# Shaping a minibinder against PELP1

The binder covers a mostly helical surface of proline, glutamate and leucine rich protein 1 (PELP1) from Molossus molossus. Leucines and methionines lie there among charged side chains and stretches of loop.

Target sequence, possibly a single domain: MFQQHCVSWLRSIQQVLQSQDPPPTMDLAVAVLRDLLRYAAQLPTLFRDISMNHLPGLLTSLLGLRPECELSALEGMKACMTYFPRACGSLKSHKQTPVGLSPAFGARVSGKV

Starting minibinder, 91 residues: LNFLIELLERISRRFSPDPVIEFFIFILDFLAKSKEDNEDTREVIDTIRKYIPNLVDQGKSKEFKKKLKAIAKKGGKDYYEELIEFIEKKE

Co-folded model of the target and the binder:
């Protein structure tokens, strides 16, 4: 119940990040994202769910932001790393390949075993 | 395993040098808080090193070096000096 509420907000934020809205909207979305991640990181069940199921998609969406939104993108990625450091830094225990993470270039193939 | 590395590589290709420098400094400072080296630290350092020639070409290497020296004073890590020496080699 509580977990569904947070996930619904993450989906909404992700939809905004994937939109063509102007940079101020992206700044606001990232600010909300930061607060949501800070809150969720304190709740073990939600922390695990976001780490495994939502964070890769969020990071992919942030990486896809237009150049004029690059500062917002970086602030969002900083927030992800601040509150979910191990999920961002190590995915070796996460063997389900998230679709958004599979496009790693061949230069990194040697490390994916 | 390599998600952070992919992130750094994509950031370095997509964004202006100044935001990239700020993010590199953020990541290096973040890794410094983790006293124990992990597999991500070495790969992060190597990824940043690959970008350094681009910073030199864009005239931004001195700014990155200045910021590296600043964070190195707060907590000496071997990779700060490694990166500084590499920048000076490529300049």
């Amino acid at each position: 119940m509580f977990q569904q509420h947070c996930v619904s907000w993450l989906r909404s934020i992700q939809q905004v990040l994937q939109s063509q809205d102007p940079p101020p909207t992206m700044d606001l979305a990232v600010a909300v994202l930061r607060d949501l991640l800070r809150y969720a990181a304190q709740l073990p069940t939600l922390f695990r769910d976001i780490s495994m199921n939502h964070l890769p998609g969020l990071l992919t969406s942030l990486l896809g932001l237009r150049p004029e939104c690059e500062l917002s993108a970086l602030e969002g990625m900083k927030a992800c790393m601040t509150y979910f450091p191990r999920a961002c830094g190590s995915l070796k225990s996460h063997k389900q390949t998230p679709v958004g993470l599979s496009p790693a270039f061949g230069a990194r193939v040697s490390g994916k075993v | 395993l390599n998600f952070l590395i992919e992130l750094l590589e994509r950031i370095s290709r997509r964004f202006s040098p100044d935001p990239v420098i700020e993010f590199f400094i953020f990541i290096l400072d973040f890794l410094a808080k983790s006293k124990e080296d992990n597999e991500d630290t070495r790969e992060v350092i190597d990824t940043i090193r690959k970008y350094i020639p681009n910073l030199v070409d864009q005239g931004k290497s001195k700014e990155f070096k200045k910021k590296l020296k600043a964070i190195a004073k707060k907590g000496g890590k071997d990779y700060y000096e490694e990166l500084i020496e590499f920048i000076e080699k490529k300049e």

All structures and outcomes here are predictions from a structural model, plausible but untested by experiment. Each mutant is made from, and compared with, the best design so far, called the incumbent. Substitutions are always in the binder.

## 1. Leu1→Met and Leu7→Met

Leu1 opens the chain and Leu7 sits in helix 1. Their contacts are unknown because the starting design cannot be placed reliably on the target. The pair is predicted to stabilize the complex greatly, and this mutant becomes the incumbent.

Met7 nestles against target Leu63, Met77, Met81 and Cys88, while Met1 only grazes target Lys92. A flexible side chain fitting that hydrophobic patch is a plausible explanation, although the substitutions are not separated.

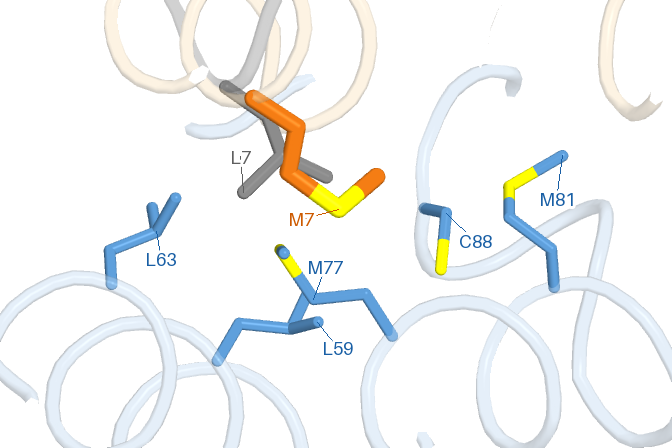
Leu7→Met, with the old side chain gray, the new one orange, and target Leu59, Leu63, Met77, Met81 and Cys88 blue. The close-ups each come from a single predicted structure, whose polar contacts are dashed; some don't hold up in repeat predictions, and the text doesn't count them.

## 2. Ile11→Arg

Ile11, in helix 1, rests against target Met77. Arginine is predicted to weaken binding sharply, so the incumbent stays. No reliable pose emerges, probably because a long, charged side chain is costly to bury against methionine.

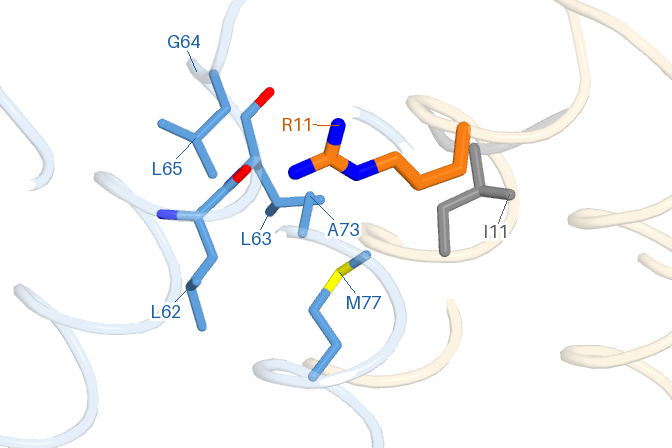
Ile11→Arg laid onto the earlier pose, near target Leu63, Ala73 and Met77.

## 3. Glu22→Gln and Phe26→Leu

In helix 2, Glu22 touches target Leu74, forms a salt bridge with Lys78 and lies near the like-charged Glu75. Phe26 covers target Lys78 and Met81. A large destabilization of the complex is predicted, and neither substitution is kept.

The binding mode becomes uncertain. Losing the salt bridge, the broad aromatic ring or both may outweigh any relief from charge repulsion.

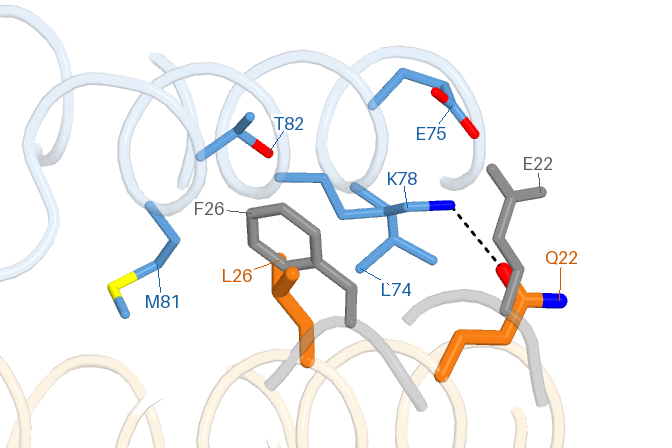
Glu22→Gln and Phe26→Leu beside target Leu74, Glu75, Lys78 and Met81.

## 4. Leu4→Asp and Glu22→Leu

Leu4, in helix 1, contacts target Met81 and shares a backbone-to-backbone hydrogen bond with Cys88. Glu22 still pairs with target Lys78. This mutant is predicted to weaken binding severely and is dropped.

It has no dependable pose. A charge placed beside methionine and a broken salt bridge are both possible causes.

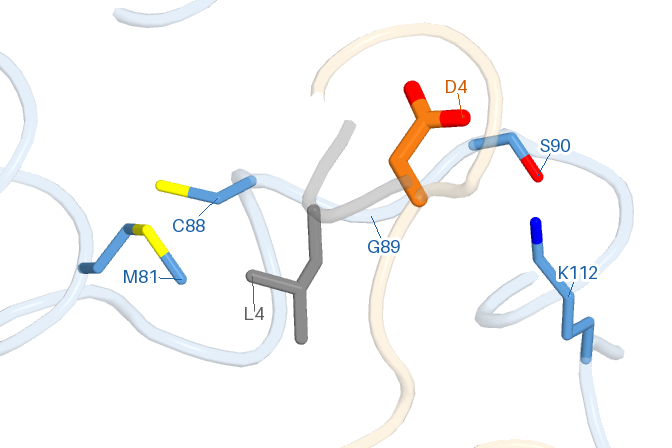
Leu4→Asp with target Met81, Cys88, Gly89 and Ser90.

## 5. Phe3→Met and Pro19→Ile

Phe3, in helix 1, lies against target Pro56, Leu59 and Cys88, with a backbone hydrogen bond to the last. Pro19, in helix 2, just brushes target Glu70, Leu71 and Leu74. Together the substitutions are predicted to strengthen binding greatly, and both are carried forward.

In a shifted pose, Ile19 packs against the residues that proline only brushed, and Met3 keeps target Leu59 and Cys88. Binder Glu22 is no longer close to target Glu75, while binder Glu6 and Phe15 leave target Leu63 and Met77, respectively. Fuller packing and less repulsion may both help, but neither substitution can be credited alone.

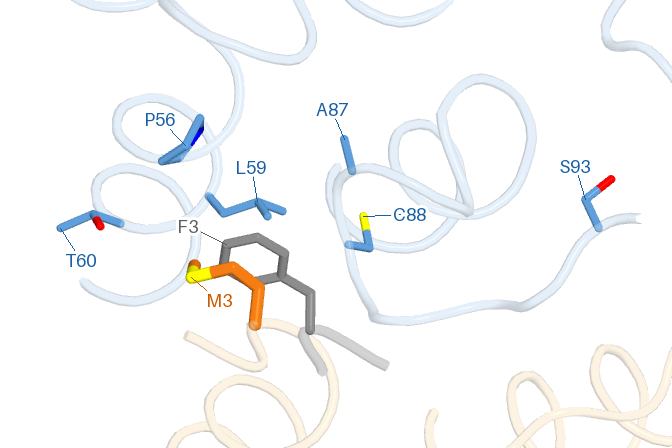
Phe3→Met among target Pro56, Leu59 and Cys88.

## 6. Glu39→Asp

Glu39, in helix 3, makes glancing contact with target Lys92 and Arg108. Predicted binding is essentially unchanged, and the incumbent stands. The shorter Asp39 has no lasting target contact, suggesting that those fringe interactions contribute little.

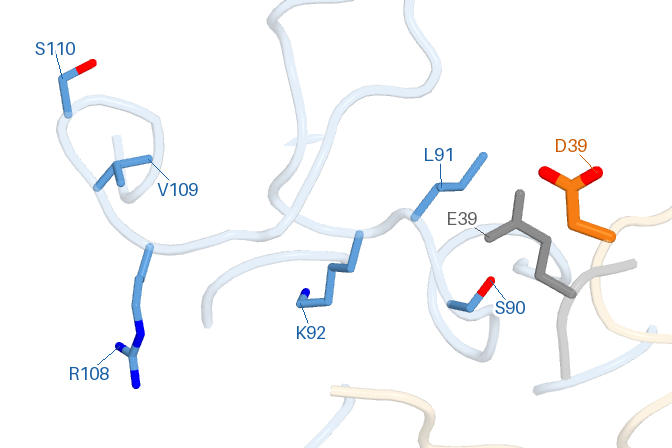
Glu39→Asp near target Lys92 and Arg108.

## 7. Arg10→Asn and Asp40→Lys

Arg10, in helix 1, leans on target Leu63. Asp40, in helix 3, touches target Ser90 and hydrogen-bonds to its backbone. The combination is predicted to destabilize the complex and is set aside.

The pose moves, with Asn10 still on Leu63 and Lys40 scarcely reaching Ser90. The shorter side chain at position 10 or the reversed charge at 40 could be responsible.

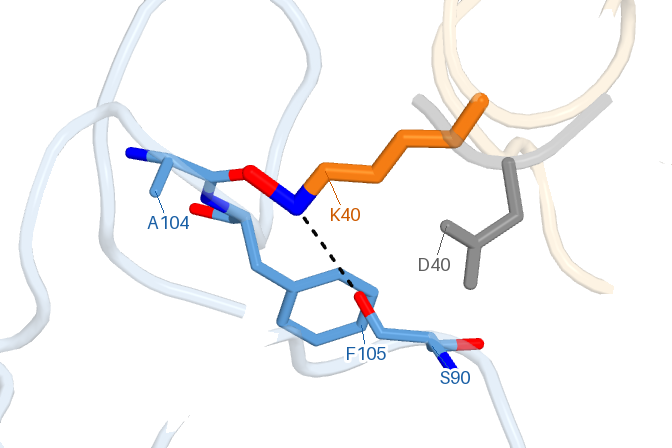
Asp40→Lys near target Ser90, Ala104 and Phe105, with the old binder laid onto the new pose.

## 8. Glu6→Lys and Phe30→Val

Glu6, in helix 1, has no regular target partner, whereas Phe30, in helix 2, spans target Met81 and Pro85. Binding is predicted to weaken greatly, leaving the incumbent in place.

Neither new residue holds a target contact. Binder Phe23 also loses target Met77, and binder Asp40 its hydrogen bond to target Ser90. Valine is probably too short to replace the ring, though an effect of Lys6 cannot be excluded.

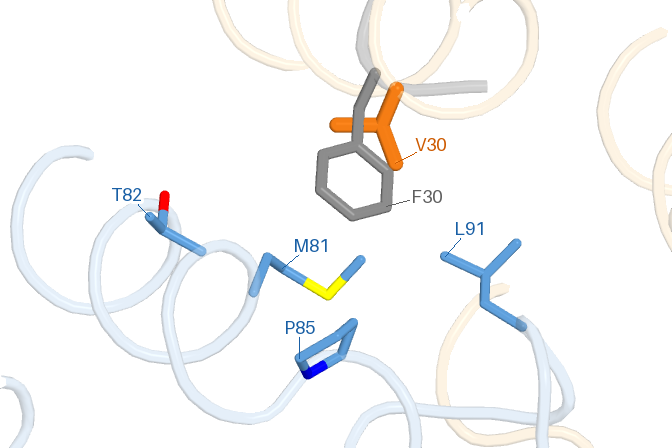
Phe30→Val with target Met81, Thr82, Pro85 and Leu91.

## 9. Glu36→Ile

Glu36 sits in a binder loop without persistent target contact. Isoleucine is predicted to destabilize the complex and is not retained.

Ile36 finds no partner either. Binder Met3 and Leu4 gain target Pro56 and Gly89, respectively, while binder Phe23 loses target Met77 and binder Asp40 loses its hydrogen bond. Contacts at position 36 do not explain the result, which may be indirect.

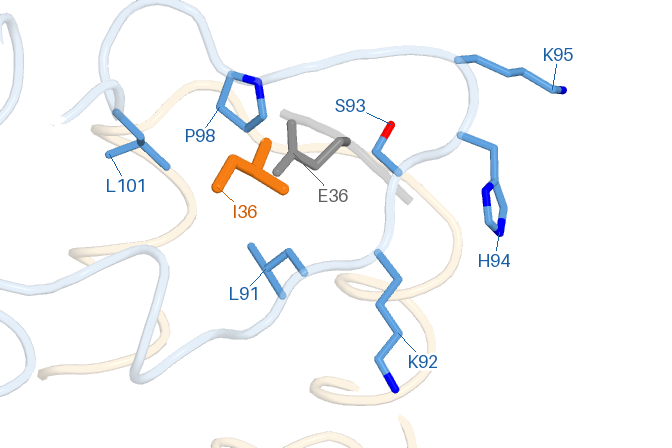
Glu36→Ile alongside target Leu91, Lys92, His94 and Lys95.

## 10. Met7→Val

Met7 now reaches from helix 1 to target Leu59, Leu63, Met77 and Met81. With valine, the predicted weakening of binding is large, so methionine stays.

The pose shifts, and Val7 retains the leucines but misses both methionines. Binder Met3 picks up target Pro56, apparently too little to compensate. This isolated change suggests that position 7 needs the length to bridge the patch.

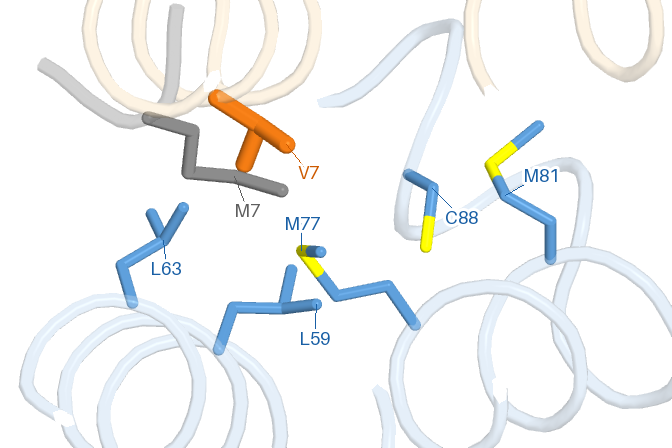
Met7→Val amid target Leu59, Leu63, Met77 and Met81.

## 11. Phe26→Ile and Glu36→Tyr

Phe26 lies over target Lys78 and Met81, while loop residue Glu36 has no settled contact. These substitutions are predicted to destabilize the complex severely, and both are discarded.

The binder cannot be placed with confidence. As in mutant 3, an aliphatic replacement for Phe26 accompanies a large loss. This hints that the ring matters, although both mutants carry a second change.

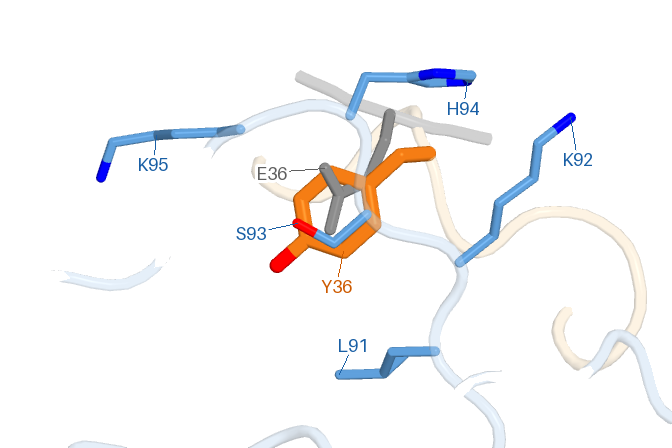
Glu36→Tyr laid onto the earlier pose, beside target Leu91 through Lys95.

## 12. Met3→Ile

Met3, early in helix 1, touches target Leu59 and Cys88. The substitution is predicted to weaken binding, and the incumbent holds.

In an altered pose, Ile3 keeps Cys88 but trades Leu59 for target Phe105, and binder Phe23 comes off target Met77. Branching next to the backbone may suit this spot less well than methionine's flexible chain.

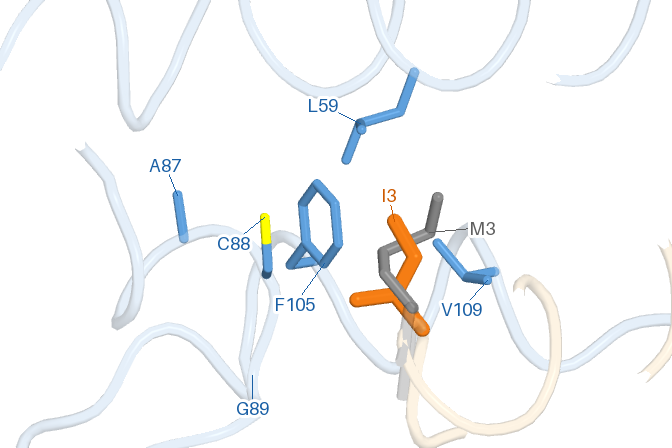
Met3→Ile near target Leu59, Cys88 and Phe105, with the old binder laid onto the new pose.

## 13. Arg10→Met and Glu43→Val

Arg10 contacts target Leu63, and Glu43, in helix 3, has no consistent target partner. The predicted stability of the complex stays about level, so neither change is adopted.

Met10 still meets Leu63 after a shift in pose, suggesting that a long nonpolar chain can stand in for arginine's stem. Binder Asp40 loses its hydrogen bond to target Ser90, which therefore looks dispensable.

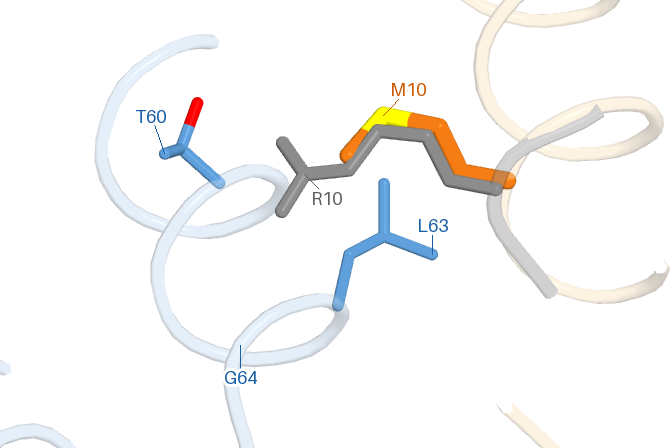
Arg10→Met with target Thr60, Leu63 and Gly64.

## 14. Phe23→Trp and Glu36→Tyr

Phe23, in helix 2, sits against target Leu74 and Met77, and Glu36 remains unengaged. A steep weakening of binding is predicted, and the mutant is dropped.

Trp23 adds target Lys78 and Met81 to the old contacts. Tyr36 touches target Gly89 and hydrogen-bonds to the backbone of Pro85. As the pose moves, binder Ile11 gains target Leu63 and binder Asp40 loses its hydrogen bond. The added contacts do not account for the decline; perhaps the bulkier indole forces a poorer overall fit, or Tyr36 disturbs its loop.

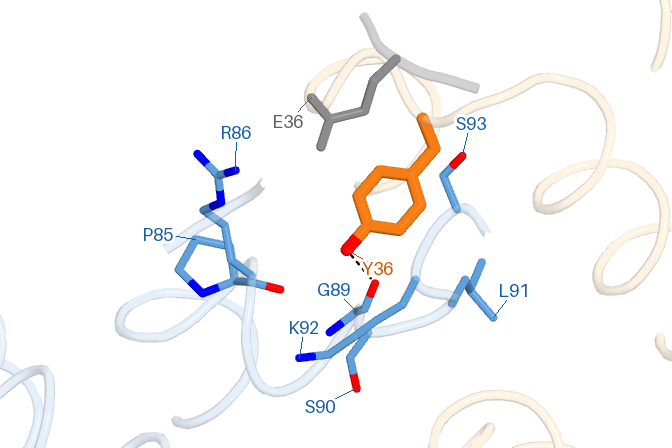
Glu36→Tyr near target Pro85, Gly89 and Ser90.

## 15. Arg14→Lys

Arg14, at the end of helix 1, hydrogen-bonds to the backbone of target Leu63, Gly64 and Leu65, and presses against the first two. Lysine is predicted to stabilize the complex, giving a new incumbent.

The pose adjusts, and Lys14 keeps the hydrogen bonds without the packing. Its compact ammonium group may fit the carbonyls at the end of the target helix better than a broad guanidinium does.

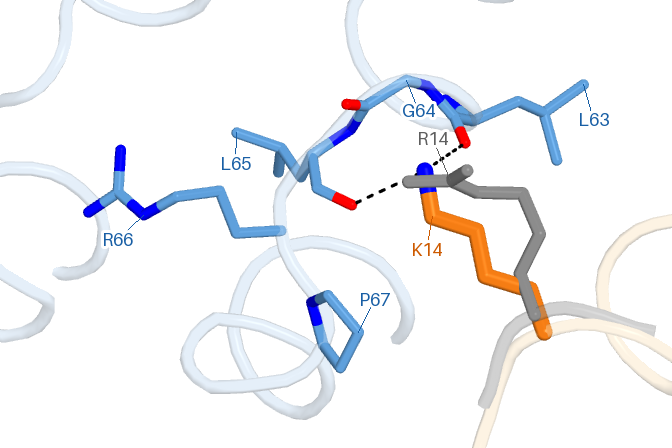
Arg14→Lys beside target Leu63, Gly64 and Leu65.

## 16. Glu36→Ile and Glu39→Asp

In this incumbent, Glu36 skims target Leu91, and Glu39 has no enduring contact. The pair is predicted to weaken binding and is not carried forward.

Neither replacement engages the target in the shifted pose. Mutants 6 and 9 point to Ile36 as the likelier cause, but the contacts offer no clear mechanism.

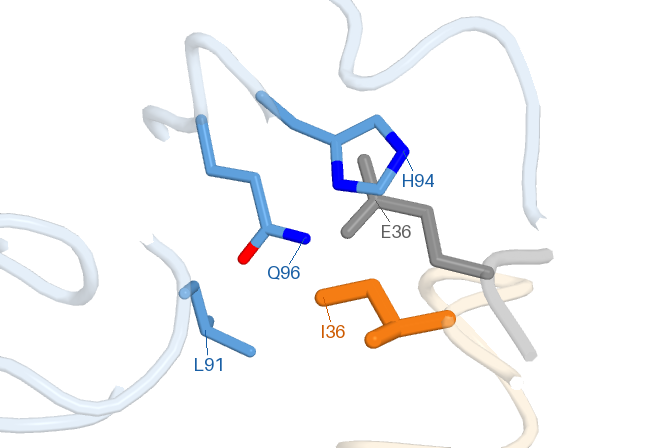
Glu36→Ile near target Leu91, His94 and Gln96, with the old binder laid onto the new pose.

## 17. Glu39→Asp

Glu39, still lacking a target partner in helix 3, is shortened on its own. No appreciable change in binding is predicted, and glutamate remains.

Asp39 also stays unengaged, consistent with a peripheral position. The pose shifts and binder Met7 loses target Met81, without evident cost.

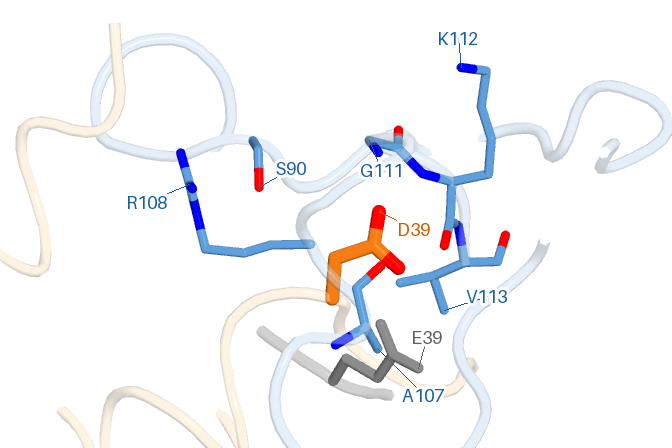
Glu39→Asp near target Ser90, Arg108 and Lys112, with the old binder laid onto the new pose.

## The best design and what the target wants

Mutant 15 is the best overall, carrying Leu1→Met, Phe3→Met, Leu7→Met, Arg14→Lys and Pro19→Ile. Its interface is modelled with confidence, and these substitutions together are predicted to strengthen binding greatly over the start.

Final sequence: MNMLIEMLERISRKFSPDIVIEFFIFILDFLAKSKEDNEDTREVIDTIRKYIPNLVDQGKSKEFKKKLKAIAKKGGKDYYEELIEFIEKKE

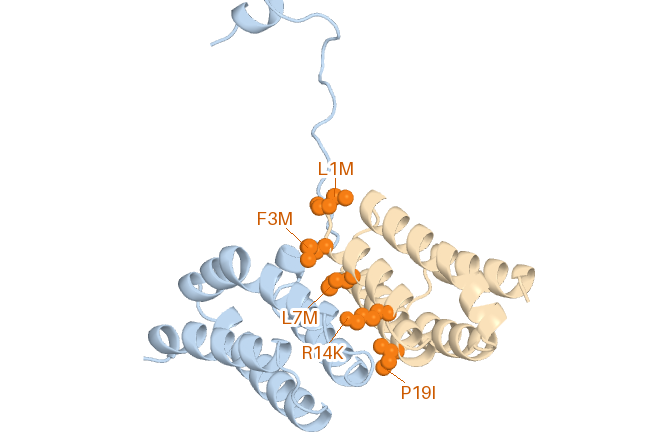
The final complex, with the target pale blue, the binder pale orange and side chains that differ from the start as orange spheres.

The predictions favor a hydrophobic face formed by binder helices 1 and 2. In helix 1, they prefer flexible methionine to isoleucine at position 3 and to valine at 7, together covering target Leu59, Leu63, Met77, Met81 and Cys88. Position 11 does better with nonpolar isoleucine against target Met77, and position 14 with lysine bonding to the target backbone.

In helix 2, the favored set is Ile19 with phenylalanines at 23, 26 and 30, covering the target from Glu70 to Pro85, and Glu22 beside target Leu74. The evidence for all five comes from paired substitutions. Binder Phe15 and Ser16 also meet target Glu70, but are untested.

The predictions argue against putting charge into the hydrophobic face, shrinking or enlarging its aromatic rings, or placing isoleucine at loop position 36. They are indifferent to which acid occupies position 39, and extra contacts alone do not ensure stronger predicted binding.